Side chain substitutions in a minibinder against a norbelladine synthase-like protein

The target is norbelladine synthase-like isoform X5 from Diospyros lotus.

Target sequence: MYGTQSHHVEVNVPASKAWQLCRGTGISVLGAQHLGDLFEKVDVVEGNGGPGTVLKVTFKPGKAPANITYFKEKFTVVDNEKRMRQTDVCEGGYLDLGFNYFRVRLEVKEKSADCCVLAITLEYDVKEECAANAELVSIQPFVKALDFTAEYLLKHK

Starting binder sequence: SEEEEEEEKIKELLKRAEELLEEMKKLFEEYLKSKDEEEKKKILEIINGLKEEAEEVLDELFDLGDDNDEVAKFLQEFSLLILKMQSNQ

Predicted complex (target, then binder):
Amino acid sequence: MYGTQSHHVEVNVPASKAWQLCRGTGISVLGAQHLGDLFEKVDVVEGNGGPGTVLKVTFKPGKAPANITYFKEKFTVVDNEKRMRQTDVCEGGYLDLGFNYFRVRLEVKEKSADCCVLAITLEYDVKEECAANAELVSIQPFVKALDFTAEYLLKHK
Amino acid sequence: SEEEEEEEKIKELLKRAEELLEEMKKLFEEYLKSKDEEEKKKILEIINGLKEEAEEVLDELFDLGDDNDEVAKFLQEFSLLILKMQSNQ
Repeated sequence: MYGTQSHHVEVNVPASKAWQLCRGTGISVLGAQHLGDLFEKVDVVEGNGGPGTVLKVTFKPGKAPANITYFKEKFTVVDNEKRMRQTDVCEGGYLDLGFNYFRVRLEVKEKSADCCVLAITLEYDVKEECAANAELVSIQPFVKALDFTAEYLLKHK
Repeated sequence: SEEEEEEEKIKELLKRAEELLEEMKKLFEEYLKSKDEEEKKKILEIINGLKEEAEEVLDELFDLGDDNDEVAKFLQEFSLLILKMQSNQ
């Protein structure tokens, strides 16, 4: 069963500036440093921050949706021309709940020379026998990370 | 021009940033190799001071470095180092 959830925020900074922060591990650093009520830690399992990088995201107990304790995500797409980044869960998280895949896409869309839209999309497919688990998907951890990122960008505008 | 002055400032900041990043990497390698808890603590104190200076340089680069590939590369390398250090402390 295919599903998506999305969220966006408009930020009064140039798209190129936002992309410099969003294209790699910068959001993960901000999350680990400033969202400690949600995240326990973020570990680099492998890679140098580009495509193929694997991060392990560990949540504080009881803070993640569906009692998820951790997941590993792999940077599968980094497209600098489209300003789009995608990560795929490769271990743990929703994969333990009968999902065939779980993808997080982050896009920076230019609105004007001094304004952009940060858009996050969850894209997933749940096995038919686990279809009820689609209701456990929450975008809120990603919304928190995105909202803090927007706040950080505005502070350094 | 104002654009030329800004580019020169970015180059100066990038040079300082590269120096800080290299020194932090060397010290972190020493930290990982050390078996002496007092030595590790001293190394971390030095690293934390360098990190604070690097964050100040990053803030300036981030404010100035729109559409600069070298700034983007430094931000990525620094972010990766911070995550690695957090993982091993």

All structures and binding effects described here are computed, and only experiments could confirm them.

The first variant changes binder Glu55 to Gly in helix 2, where the glutamate only grazes target Gln33. The result is a poorer predicted binder than the starting design, which remains the running best. No reliable bound arrangement emerges. Glycine tends to destabilize helices, which may matter more than losing so marginal a contact.

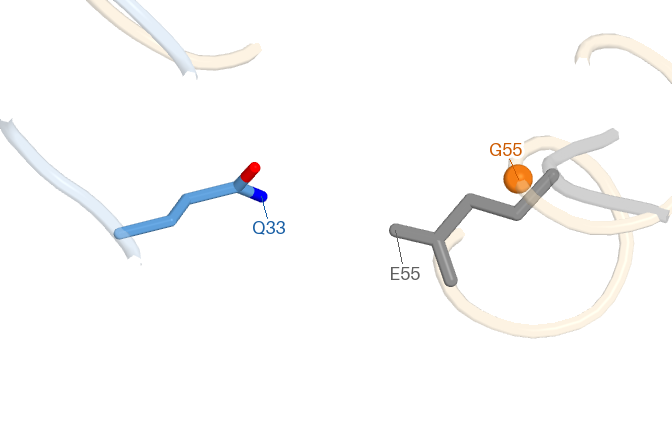
Binder Glu55 to Gly beside target Gln33, with the old side chain in gray, the new one in orange and the target in blue. These views use one predicted model apiece and draw its polar contacts as dashes; only those that persist from model to model count as bonds in the text.

The next variant pairs Asp59 to Glu with Asp63 to Phe in the same helix. Asp59 hydrogen bonds to target His156 and rests against it, while Asp63 forms a salt bridge with target Lys17. Together the substitutions are expected to hurt, and neither is kept. The binder cannot be placed with confidence. Losing the charge opposite Lys17 is a plausible cause, but the two effects cannot be separated.

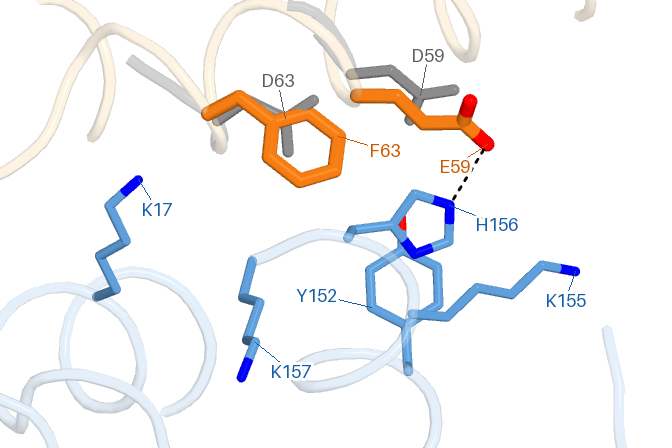
Binder Asp59 to Glu and Asp63 to Phe, with target Lys17, Tyr152 and His156.

In helix 3, Gln76 to Glu alters a residue that lies against target Gly49 and hydrogen bonds to both the backbone and side chain of target Thr25. This variant is a better predicted binder and becomes the running best. Glu76 retains those contacts and adds packing with target Gly24. Elsewhere, binder Leu75 meets target Gln20, and binder Ser87 hydrogen bonds to the backbone of target Val42. The carboxylate probably accepts hydrogen bonds from Thr25 more strongly than the similarly sized amide.

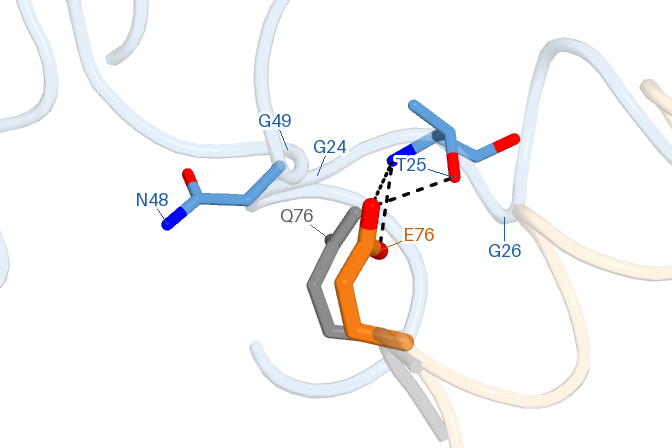
Binder Gln76 to Glu, with target Gly24, Thr25 and Gly49.

Ser79 to Thr adds a methyl group to a helix 3 side chain resting on target Thr25. The substitution is expected to hurt, so serine stays. Thr79 hydrogen bonds to Thr25 and touches target Val29, apparent gains that do not explain the outcome.

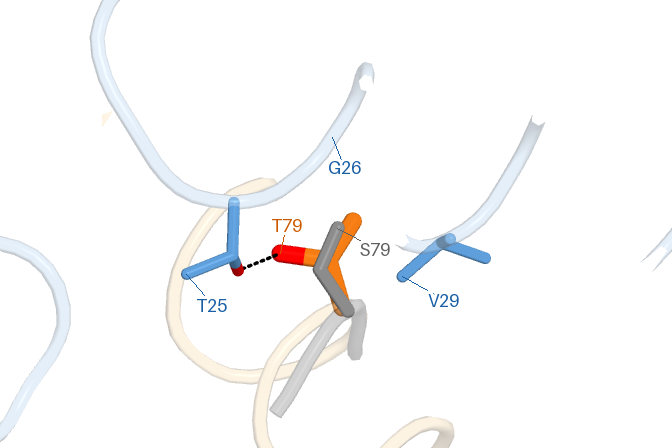
Binder Ser79 to Thr, with target Thr25, Gly26 and Val29.

Asn68 to Leu changes a binder loop residue that, in the running best, just brushes target Gln20. The variant is a poorer predicted binder and is set aside. Leucine finds no lasting contact with the target, so it may leave a hydrophobic group exposed where asparagine suited the loop.

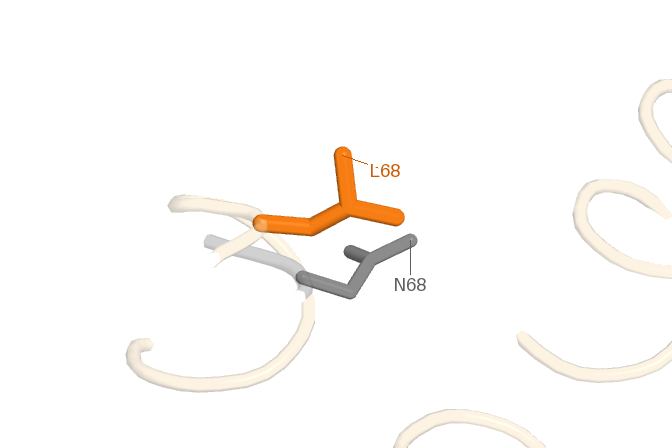
Binder Asn68 to Leu, with no target residue near enough to draw.

Near the binder's C terminus, Gln86 to Met replaces a residue in glancing contact with target Ala32 and Gln33. This is expected to help, and Met86 joins the running best. Methionine settles against both residues, suggesting that a flexible, nonpolar side chain covers this stretch of target helix better than an amide does.

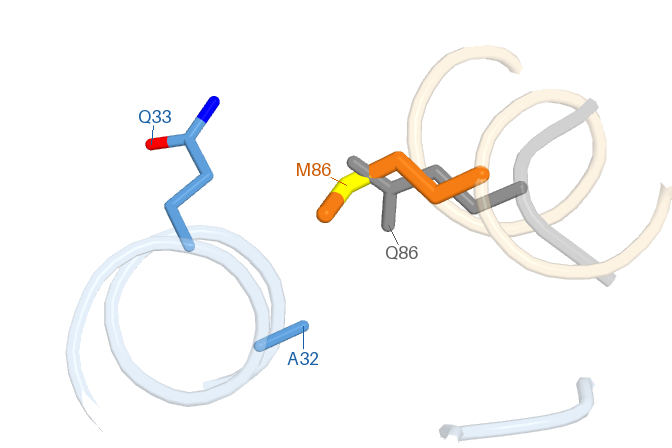
Binder Gln86 to Met, with target Ala32 and Gln33.

Another variant combines Asp66 to Tyr in the loop with Ile82 to Phe in helix 3. Asp66 hydrogen bonds to target Ser16 and touches Lys17, while Ile82 lies on target Val29. The pair makes a better predicted binder, and both are carried forward. Tyr66 spreads across target Ser16, Lys17 and Gln20, whereas Phe82 hardly meets Val29, and binder Gly65 loses its backbone hydrogen bond to Gln20. The broad tyrosine ring may account for the gain, but neither substitution is tested alone.

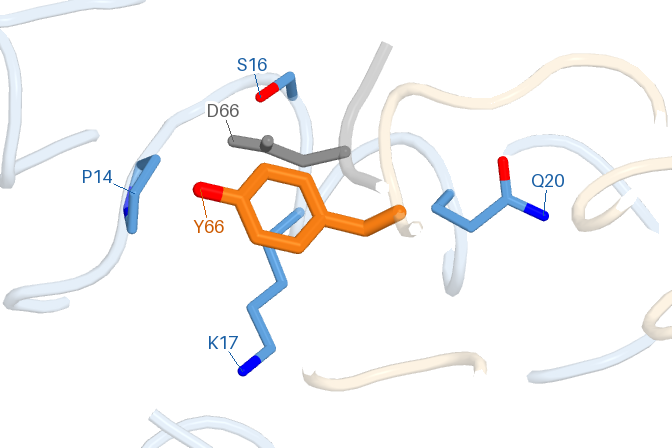
Binder Asp66 to Tyr, with target Ser16, Lys17 and Gln20.

Ala72 to Asp puts a charge in helix 3 where alanine only skims target Gln20 and Arg23. The outcome is a far poorer predicted binder, and alanine is retained. Asp72 gains a hydrogen bond to Gln20 and a salt bridge with Arg23. However, binder Asp63 loses its salt bridge with target Lys17, and binder Tyr66 leaves Ser16 and Lys17. Accommodating a larger, charged group may cost more than its new contacts repay.

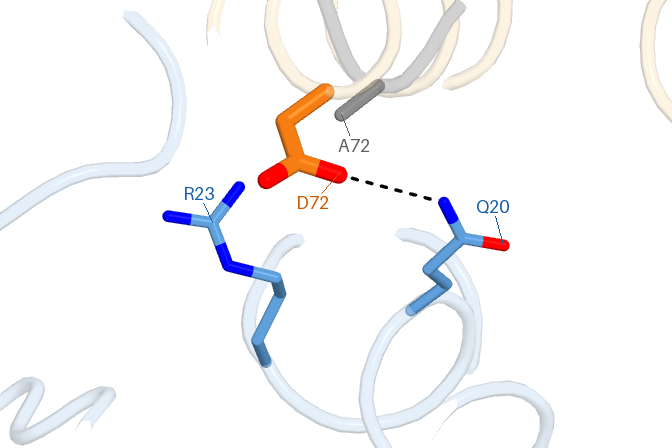
Binder Ala72 to Asp, with target Gln20 and Arg23.

Ser79 to Arg revisits the small binder residue lying on target Thr25. The substitution is expected to help and enters the running best. Arg79 hydrogen bonds to target Gln20 and stretches along Leu21, Gly26 and Val29. Binder Leu75 loses touch with Gln20, but helix 2 gains contacts: Asp59 hydrogen bonds to target Tyr152, Phe62 leans on that tyrosine, and Asp63 meets target His156. Reach probably distinguishes arginine from serine and threonine, since its long chain can cover nonpolar surface and still deliver a polar tip to Gln20.

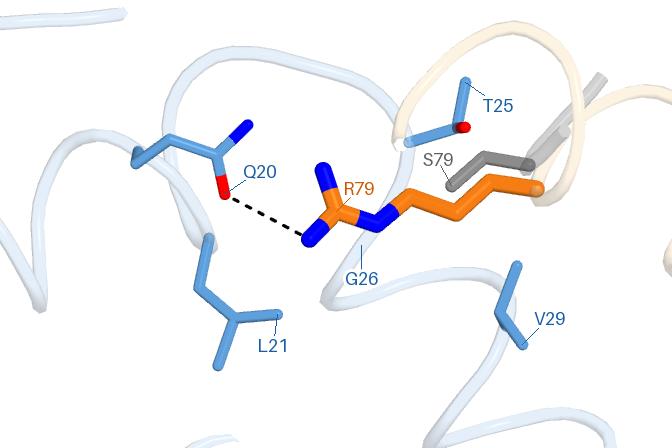
Binder Ser79 to Arg, with target Gln20, Leu21, Gly26 and Val29.

Leu80 to Val shortens the neighboring binder side chain, which nestles against target Val44 and Asn48. This is expected to hurt greatly and is not adopted. The model yields no dependable complex. Valine may be too short to reach those residues, and its branching near the backbone is less favorable in a helix.

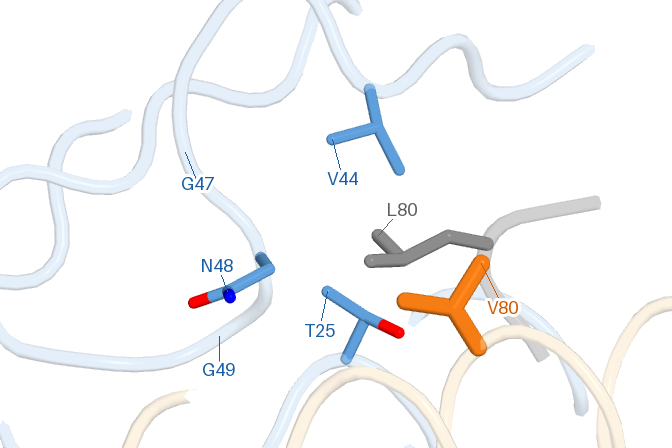
Binder Leu80 to Val, with target Val44 and Asn48.

Ala72 to Asp is now tried with Arg79 present, the alanine still making only faint contact with target Gln20 and Arg23. Again the variant is a much poorer predicted binder and is dropped. Asp72 forms the salt bridge with Arg23, this time without evident losses elsewhere. Contacts therefore do not explain the shared outcome, though the cost of stripping water from aspartate, or its weaker preference for helices, could apply in both cases.

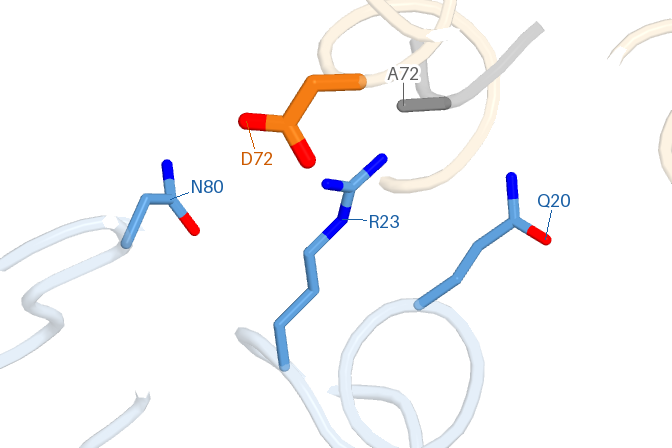
Binder Ala72 to Asp, with target Gln20, Arg23 and Asn80.

Asp67 to Glu and Ser87 to Ala come together. In the binder loop, Asp67 hydrogen bonds to target Ser16, while in helix 3, Ser87 touches target Lys41 and hydrogen bonds to Asp43. The combination is expected to hurt considerably, leaving the running best unchanged. Glu67 keeps the bond to Ser16, but Ala87 can only rest against Asp43. Binder Phe62 and Arg79 also lose their contacts with target Gln20. The missing hydroxyl, a shift caused by the longer loop residue, or both could be responsible.

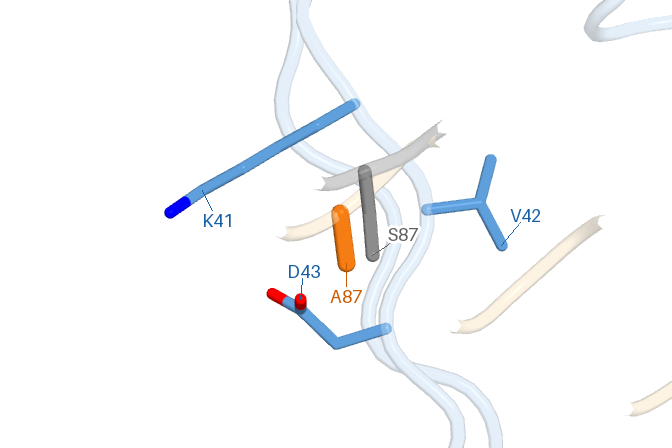
Binder Ser87 to Ala, with target Lys41, Val42 and Asp43.

Glu8 to Ala and Lys9 to Arg alter helix 1, where neither residue consistently meets the target. Predicted binding is essentially unchanged, and the running best stands. The new residues also stay clear of the interface, which probably explains why they matter so little.

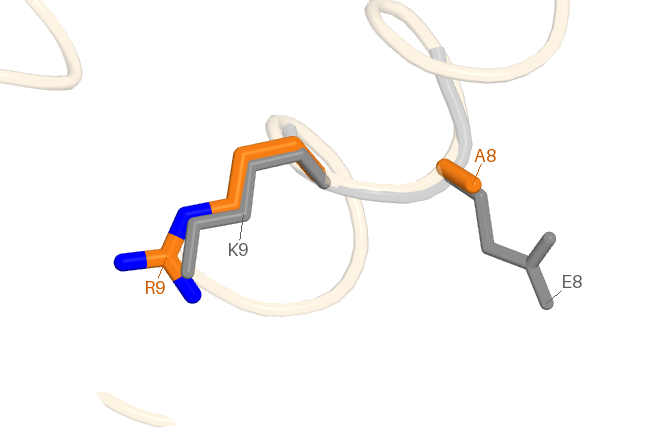
Binder Glu8 to Ala and Lys9 to Arg, with no target residue near enough to draw.

Glu76 to Thr replaces the binder residue that hydrogen bonds to target Thr25 and fits against Gly24, Thr25 and Gly49. A far poorer predicted binder results, so glutamate stays. The variant's position on the target is uncertain. Threonine is polar, but probably cannot span the distance to Thr25 that both glutamine and glutamate cover.

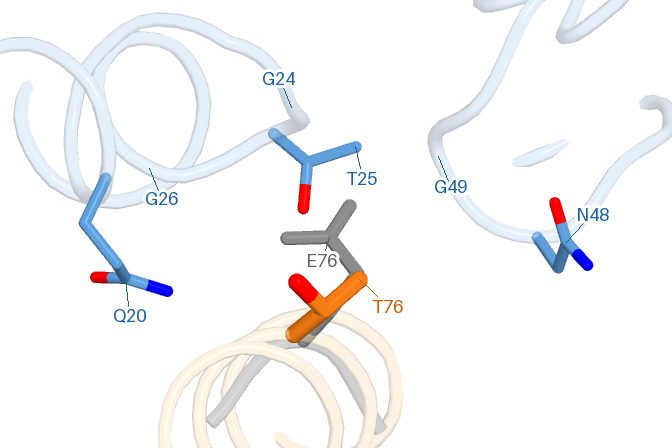
Binder Glu76 to Thr, overlaid on the earlier design's pose, with target Gly24, Thr25 and Gly49.

Asp63 to Gln neutralizes and lengthens a binder side chain that forms a salt bridge with target Lys17 and both touches and hydrogen bonds to target His156. The substitution is expected to hurt severely and is discarded. No convincing binding mode is found. Here position 63 changes alone, supporting the inference from the phenylalanine variant that a short, acidic residue suits this site.

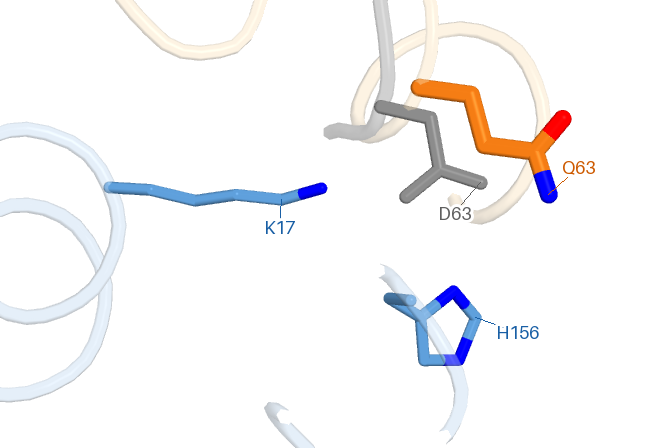
Binder Asp63 to Gln, overlaid on the earlier design's pose, with target Lys17 and His156.

Leu80 to Asp places a carboxylate where the binder's leucine contacts target Val44 and Asn48. The variant is a much poorer predicted binder, and leucine is kept. No trustworthy structure of the complex results. Like valine, aspartate probably fails to fill leucine's space, and it would also bring a charge up to nonpolar Val44.

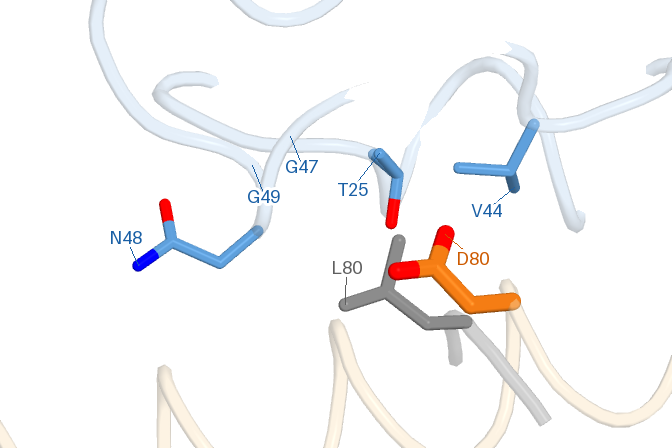
Binder Leu80 to Asp, overlaid on the earlier design's pose, with target Val44 and Asn48.

The best design overall carries Asp66 to Tyr, Gln76 to Glu, Ser79 to Arg, Ile82 to Phe and Gln86 to Met. It is a far better predicted binder than the starting design, and its interface is modelled with confidence.

Final binder sequence: SEEEEEEEKIKELLKRAEELLEEMKKLFEEYLKSKDEEEKKKILEIINGLKEEAEEVLDELFDLGYDNDEVAKFLEEFRLLFLKMMSNQ

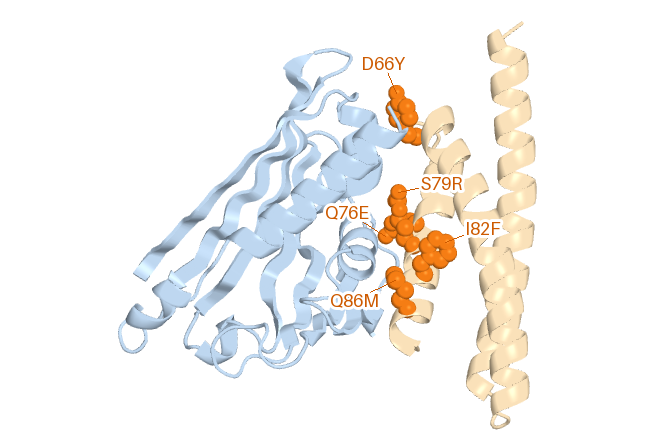
The whole final complex, with the target in pale blue, the binder in pale orange and the side chains that differ from the start as orange spheres.

Against this target, the predictions favor an interface built from binder helices 2 and 3 and the loop between them. Helix 2 offers a short acid, Asp63, to target Lys17 and His156, with Asp59 bonding to target Tyr152. Its aromatic Phe62 covers a target patch that includes Leu21, Tyr152 and Leu153. In the loop, Asp67 bonds to target Ser16, and Tyr66, favored together with Phe82, lies over target Ser16, Lys17 and Gln20.

In helix 3, the predictions favor side chains with sufficient reach: glutamate at 76 for target Thr25, arginine at 79 for the surface between target Gln20 and Val29, leucine at 80 for target Val44 and Asn48, and methionine at 86 for target Ala32 and Gln33. Binder Leu83 adds hydrophobic packing with target Val29, Val42 and Val44, although, like Phe62, it is never varied. The hydroxyl of binder Ser87 may be worth preserving for target Asp43. The predictions disfavor shortening residues 76 or 80, removing the acid at 63, and introducing aspartate at 72, even with its new salt bridge. They also count against glycine at 55, leucine at 68, threonine at 79, and the pairing of Glu67 with Ala87.